Researcher: The target is a PPC domain-containing protein from unclassified Thermoplasmata.

Target sequence: MITKEMKDAIFAQFDDGEDVMECYEKLAAQHKIKSAVILSGIGMVRGAKLGTFVKRAGNWEYEWETVSEPAELVSASGNIMQNPDGKLVVHIHAAIAGKDHIVHGGHLGAAKVCIKNVVFVKKVE

Starting minibinder: SNKYEKEFELMAELITKMAKNEDSERAQEIVDELDKNSTDALDDVMFKMFILMTSPKLPTDEQIEQYKEIVRELLEELDAKENQ

Predicted complex (target, then binder):
Amino acid sequence: MITKEMKDAIFAQFDDGEDVMECYEKLAAQHKIKSAVILSGIGMVRGAKLGTFVKRAGNWEYEWETVSEPAELVSASGNIMQNPDGKLVVHIHAAIAGKDHIVHGGHLGAAKVCIKNVVFVKKVE
Amino acid sequence: SNKYEKEFELMAELITKMAKNEDSERAQEIVDELDKNSTDALDDVMFKMFILMTSPKLPTDEQIEQYKEIVRELLEELDAKENQ
């Protein structure tokens, strides 16, 4: 990971093969983020685990799908927040597109970086 | 000569490392070295450099050289403004 905190934003470049969610957690730890908005996250991913809420038997629950093939990360949006118990939570929704250009999207549970991801984050203090 | 020649040499190496997805440890050492004596104005140049690096994901050698020339021009403009 290459990263720099600047006046207006934090820049990061995630390396090929790294875990996307771990990269955001490391980014937050390195820059002591307590609360932030993800301004932009683009690049490529593989093995993206995407979730959506579905209603089953009167209850809302996550339904997960994995897109194993490399795909364009069209957009990663969300936030990084420290809970009252001190735990850091990374909450990302992603839109990805493969070679057919069909967009799949949802709550991002997991992904691996493919080639690179480029990210801008803004602290909200 | 331009007073930012050392910073240009560091940024040019950083551009190459980032564009080729190589040696992120060395790339971060370059960022940390640039930070030691940075100013708001130099940070703005580095911010613009990072924006250039968002596209394309795998730039050609020609595109890499073009990015270096853009950064050179930004540093030359900064030097010129500081000498007015």
């Amino acid at each position: 990971m290459i990263t720099k905190e600047m006046k207006d934003a934090i820049f990061a470049q995630f390396d090929d093969g790294e875990d996307v969610m771990e990269c955001y957690e490391k980014l937050a730890a390195q820059h002591k983020i307590k609360s932030a908005v993800i301004l932009s996250g683009i690049g490529m991913v593989r093995g993206a685990k995407l979730g959506t809420f579905v209603k089953r038997a009167g209850n809302w629950e996550y339904e997960w799908e994995t897109v194993s093939e490399p795909a364009e990360l069209v957009s990663a949006s969300g936030n990084i927040m420290q809970n009252p118990d001190g735990k850091l939570v990374v909450h990302i929704h992603a839109a990805i597109a493969g070679k057919d250009h069909i967009v799949h999207g949802g709550h991002l549970g997991a992904a691996k970086v493919c080639i690179k991801n480029v990210v801008f984050v803004k602290k909200v203090e | 000569s331009n007073k930012y020649e050392k910073e240009f040499e560091l940024m040019a190496e950083l551009i190459t490392k980032m564009a080729k997805n190589e040696d992120s440890e060395r790339a971060q050492e370059i960022v940390d070295e640039l930070d030691k004596n940075s100013t708001d104005a130099l940070d703005d140049v580095m911010f613009k450099m990072f924006i250039l690096m968002t596209s394309p994901k795998l730039p050609t050698d020609e595109q890499i050289e073009q990015y270096k020339e853009i950064v050179r021009e930004l540093l030359e403009e900064l030097d010129a403004k500081e000498n007015q």

Modeller: All structures and binding changes here are computed by a model that assesses predicted interfaces, not measured.

Researcher: What do the binder mutations I51→L + K57→H do?

Modeller: Predicted binding is about the same, so the starting design remains the parent. L51, in helix 3, sits more fully against target F120. In the following loop, H57 replaces a salt bridge to target E72 with a hydrogen bond. Added packing may offset the lost charge pair.

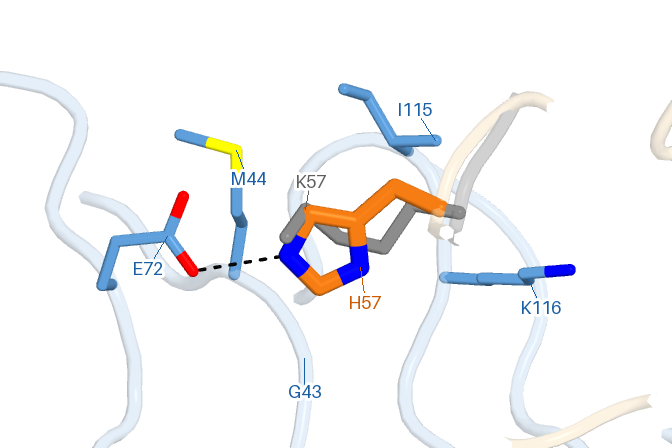
K57→H near target G43, M44 and E72, with the old side chain gray, the new one orange and target residues blue. These views use one predicted model apiece and draw its polar contacts as dashes; a bond that most other predictions lack is treated as absent in the text.

Researcher: How about M18→I + F50→W?

Modeller: This candidate is predicted to bind more weakly. In the parent, M18 of helix 1 rests against target F11 and Q13, and F50 of helix 3 against target K4, M6 and F11. Branched isoleucine or bulky tryptophan may fit poorly around F11, but the new contacts are uncertain.

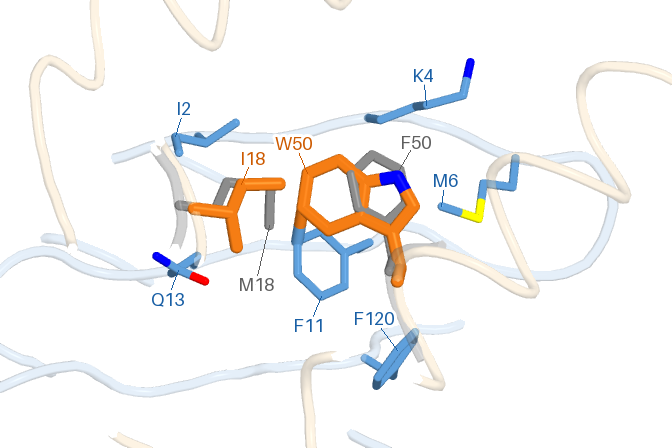
M18→I + F50→W near target K4, M6, F11 and Q13.

Researcher: And Q28→E + M46→T?

Modeller: The pair is predicted to diminish binding. The parent's Q28, in helix 2, hydrogen-bonds to the backbone of target T3, while M46, in helix 3, lies against target K4. No reliable structure emerges, though glutamate lacks glutamine's hydrogen-bond donor and threonine lacks methionine's reach, and either could matter.

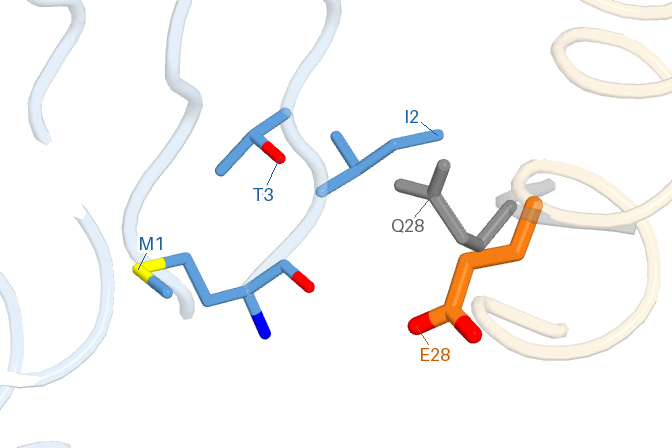
Q28→E beside target M1, I2 and T3.

Researcher: What happens with D43→E + L58→K?

Modeller: Predicted binding hardly moves. E43, in helix 3, keeps the salt bridge to target K4 and also reaches target M6 and the K7 backbone. In the binder's loop, K58 gives up leucine's hydrophobic contact with target I115, so gain and loss may cancel.

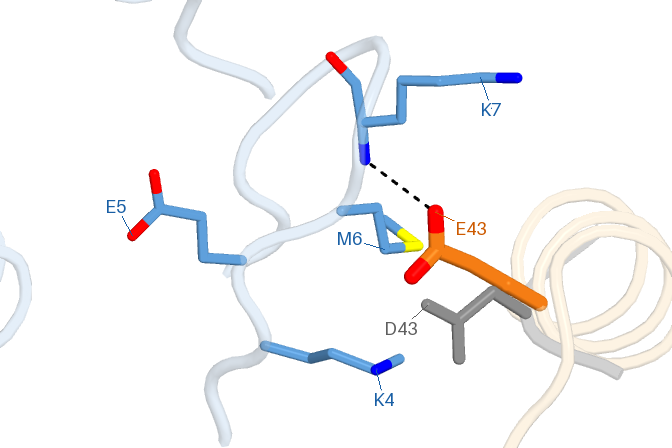
D43→E beside target K4, M6 and K7.

Researcher: What about A19→Q + S24→Y?

Modeller: These mutations are predicted to diminish binding. The parent's A19, in helix 1, only grazes target K116, whereas S24, in helix 2, touches target I2 and hydrogen-bonds to target D15. Tyrosine might be too large there, but the candidate's placement is too uncertain to tell.

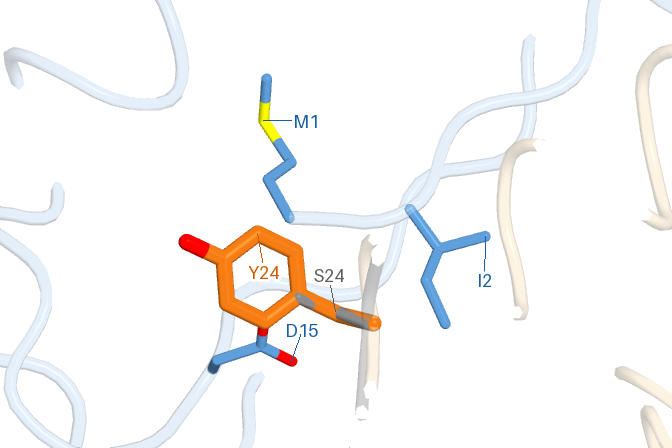
S24→Y near target M1, I2 and D15.

Researcher: And S24→K + D43→Q?

Modeller: It is predicted to bind more weakly, with no dependable geometry. Lysine could in principle pair with target D15, but it replaces serine's short hydrogen bond, and neutral Q43 cannot form a salt bridge to target K4. Either loss could be responsible.

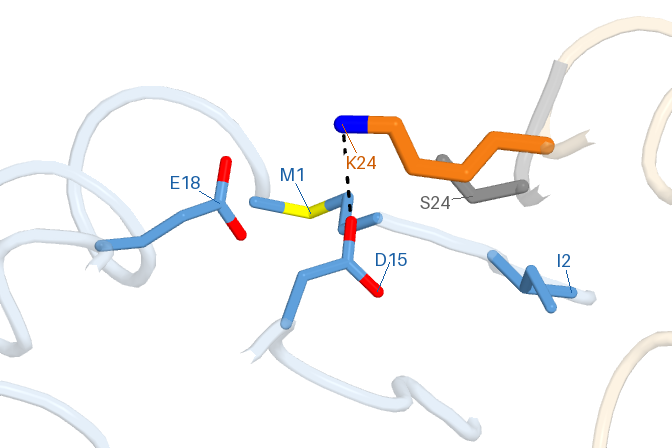
S24→K near target I2, D15 and E18.

Researcher: How does S24→Q + K57→R fare?

Modeller: The prediction is diminished binding. Arginine retains the positive charge that suits target E72, so a longer side chain near target I2 and D15 is one suspect. That would fit the other replacements of binder S24, although the new contacts are unresolved.

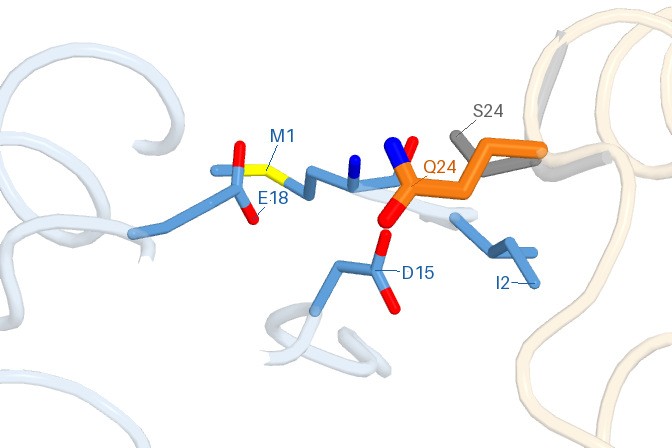
S24→Q near target I2, D15 and E18.

Researcher: What does D43→E + K57→E do?

Modeller: It leaves predicted binding essentially unchanged. Both salt bridges disappear, and E57 puts a negative charge near target E72. However, E43 reaches target M6 and the K7 backbone, while binder M18 and N21 gain hydrogen bonds to target K116, which may compensate.

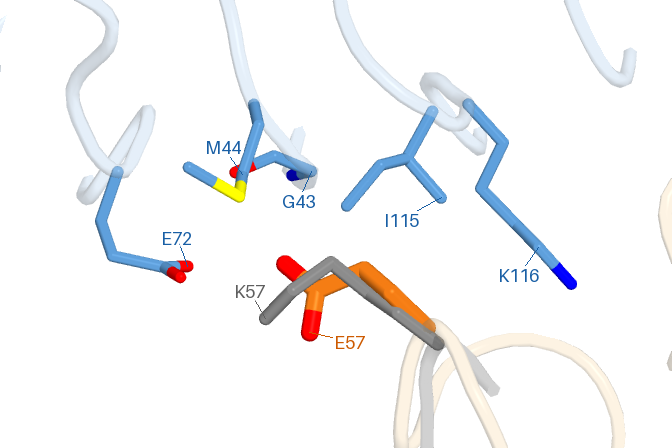
K57→E near target G43, E72 and K116.

Researcher: And F50→Y + L58→Q?

Modeller: This candidate is predicted to bind more weakly. Both mutations add polarity where the parent meets hydrophobic target residues: M6 and F11 for the first, I115 for the second. Burying polar groups may be costly, but there is no trustworthy structure to confirm it.

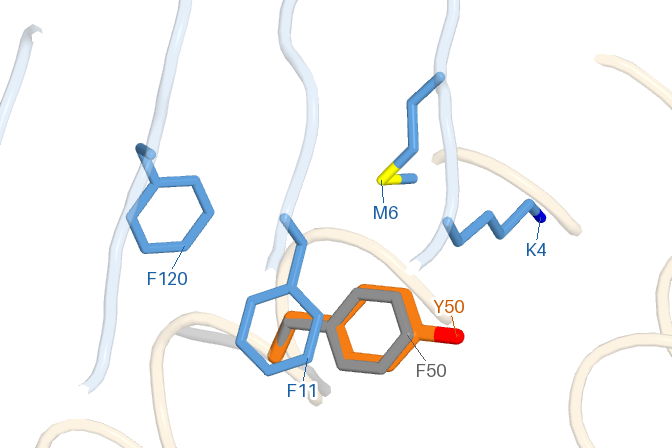
F50→Y among target K4, M6, F11 and F120.

Researcher: What about F47→M + K57→E?

Modeller: Predicted binding stays level with the parent's. In helix 3, M47 keeps contact with target M6 but loses A9 and F120. E57 again sits near the like charge of target E72, while binder M18 and N21 engage target K116. The binder's F47 ring seems dispensable in this combination.

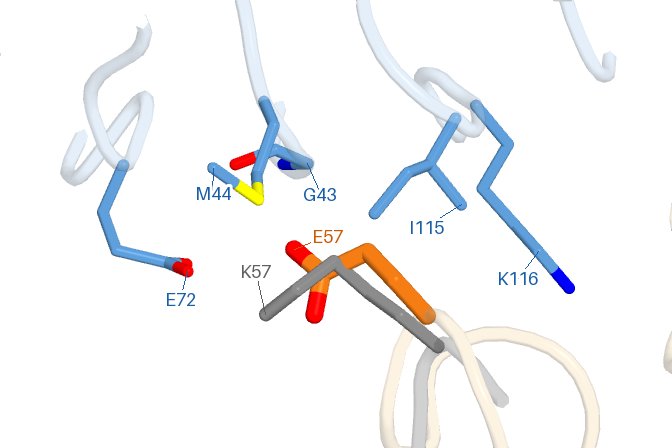
K57→E beside target G43, E72 and K116.

Researcher: How about M46→D + K57→N?

Modeller: Together they are predicted to diminish binding, and the arrangement is uncertain. Short, charged aspartate may poorly replace methionine along the hydrocarbon stem of target K4, and asparagine cannot keep the salt bridge to target E72.

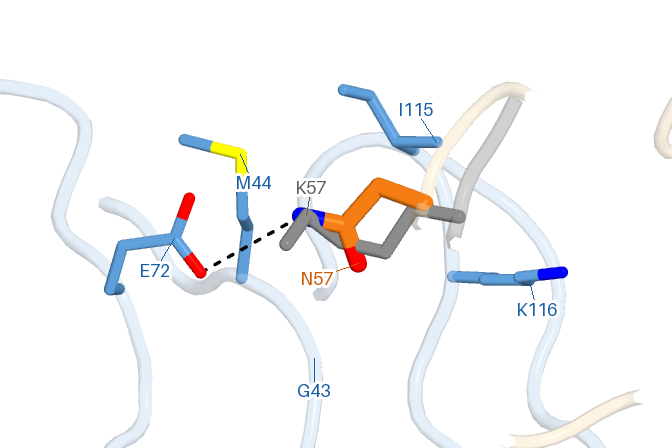
K57→N near target M44, E72 and K116.

Researcher: And M18→Y + Q28→Y?

Modeller: That candidate is predicted to bind far more weakly. One rigid ring could crowd target F11 and Q13, and the other could break the hydrogen bond to the backbone of target T3. Without a reliable complex, both explanations remain guesses.

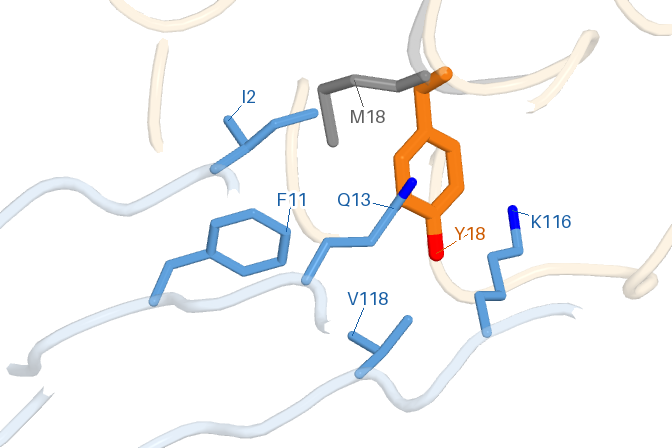
M18→Y laid onto the parent's pose, near target I2, F11 and Q13.

Researcher: What comes of F50→E + K57→Q?

Modeller: Binding is predicted to diminish, so the starting design is still the parent. The contacts cannot be assigned, but glutamate would bring a charge against hydrophobic target M6 and F11. That seems a likelier cause than Q57, since binder position 57 has tolerated other residues.

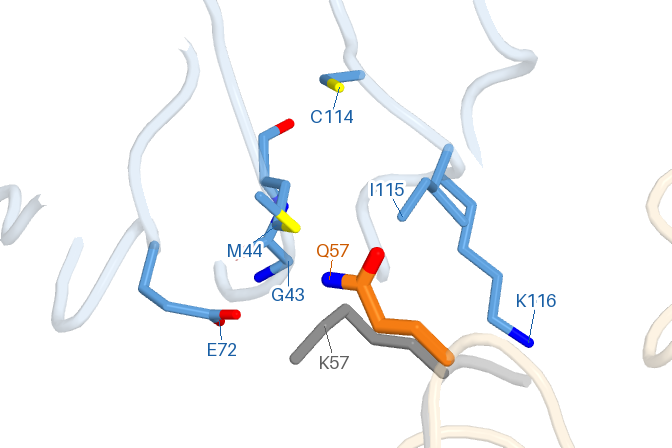
K57→Q near target M44, E72 and K116.

Researcher: What about F47→S + F50→M?

Modeller: This candidate is predicted to bind far more tightly and becomes the parent. S47 touches only target M6, while M50 keeps target K4 and F11. Binder I51 now settles against target M6 and F120, and binder T54 shifts from target F120 to F11. Removing two rigid rings may let helix 3 seat better on this hydrophobic surface, though neither mutation can be credited alone.

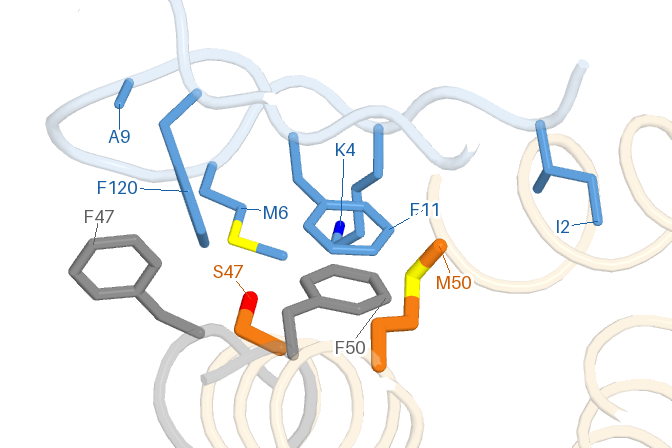
F47→S + F50→M among target K4, M6, F11 and F120.

Researcher: On that parent, what does L14→H + K57→Y do?

Modeller: It is predicted to diminish binding. H14, in helix 1, only brushes target I2, where leucine had no steady contact. Y57 makes a backbone hydrogen bond to target K116 but loses the E72 salt bridge and contact with M44 and I115. Binder M18 and P56 also lose backbone hydrogen bonds, and L58 leaves target I115, suggesting a wider disturbance.

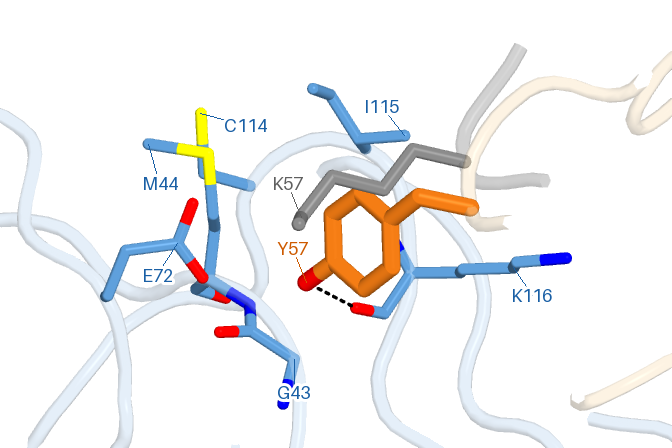
K57→Y near target M44, E72, I115 and K116.

Researcher: And M18→Q + N21→M?

Modeller: The pair is predicted to boost binding, and both mutations join the parent. Q18 gives up target F11 but keeps I2 and the backbone hydrogen bond to Q13, adding a side-chain bond to that same residue. In the loop after helix 1, N21 scarcely reaches target D15, whereas M21 lies against D15, D16 and I115. The amide pairing, the broader packing or both may explain the gain.

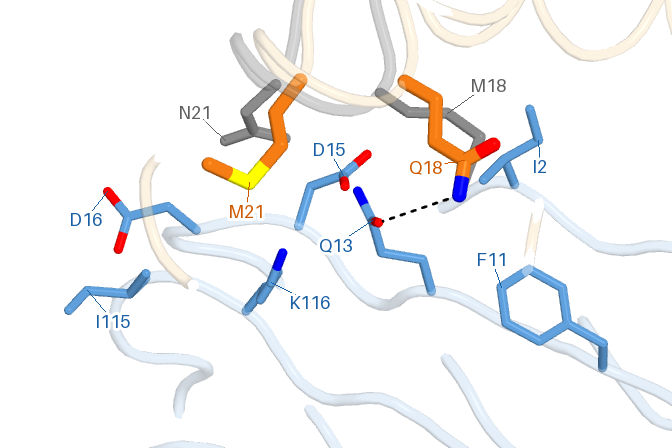
M18→Q + N21→M near target I2, Q13, D15, D16 and I115.

Researcher: How does M21→R + S47→L fare?

Modeller: It is predicted to bind much more weakly than the new parent, with no credible placement. Arginine looks suited to acidic target D15 and D16, but may not reproduce methionine's packing. Branched leucine beside target M6 could also disturb the seating of helix 3.

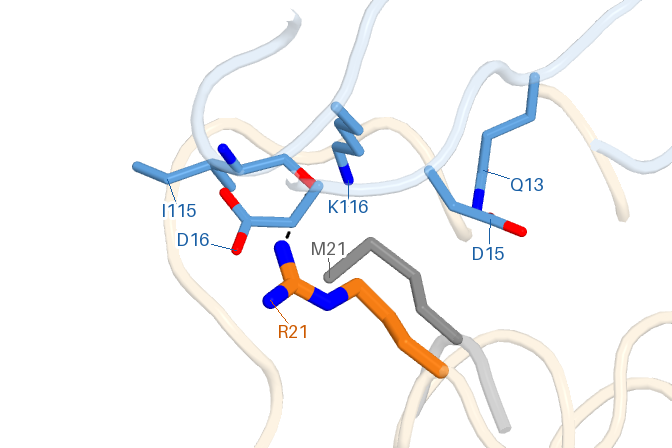
M21→R near target D15, D16 and I115.

Researcher: What about M21→S + K57→S?

Modeller: Predicted binding is comparable, and the parent is kept. S21 trades broader packing for a hydrogen bond to target D15. S57 loses the salt bridge to target E72, and backbone hydrogen bonds to target K116 pass from binder T54 and P56 to A19 and S57. These exchanges may roughly balance.

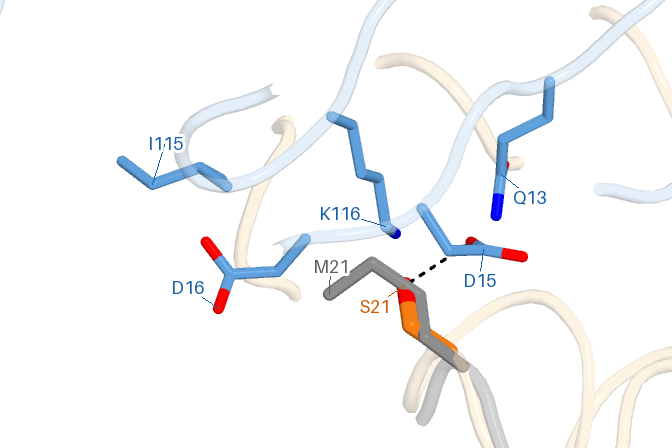
M21→S near target D15, D16 and I115.

Researcher: Which design is best overall?

Modeller: The one carrying M18→Q + N21→M + F47→S + F50→M. It is predicted to bind far more tightly than the start, with a confidently modelled interface.

Final sequence: SNKYEKEFELMAELITKQAKMEDSERAQEIVDELDKNSTDALDDVMSKMMILMTSPKLPTDEQIEQYKEIVRELLEELDAKENQ

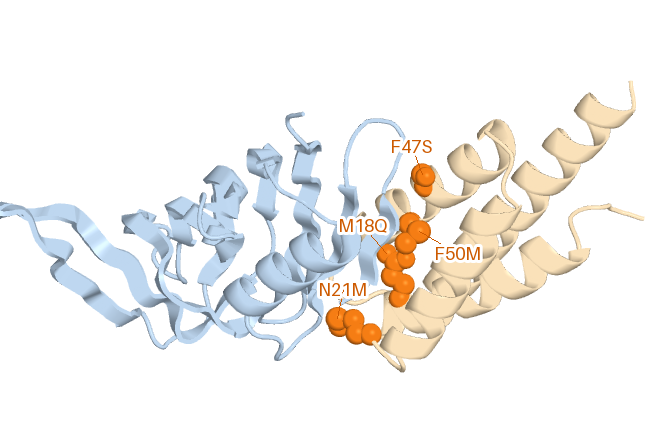
The final complex, with the target pale blue, the binder pale orange and side chains that differ from the start as orange spheres.

Researcher: What does this target want from a binder?

Modeller: The predictions favor nonaromatic packing from helix 3. Flexible M50, hydrophobic I51 and T54, with a small S47 alongside, cover target I2, M6, F11, V118 and F120. Target K4 is flanked by the binder's hydrophobic V31 and M46 and paired with its acidic D35 and D43. Binder glutamines 18 and 28 hydrogen-bond to target Q13 and the T3 backbone, respectively.

In the loops, binder M21 and L58 meet target I115, while backbone groups hold target K116. Serine at binder position 21 also appears acceptable, and the salt bridge from binder K57 to target E72 seems replaceable when other contacts form.

The predictions disfavor candidates with tryptophan, tyrosine or glutamate at binder position 50, isoleucine or tyrosine at 18, larger residues at 24, short polar ones at 46, glutamate or tyrosine at 28, and R21 combined with L47. Because every mutation comes paired with another, each preference at a single position is an inference.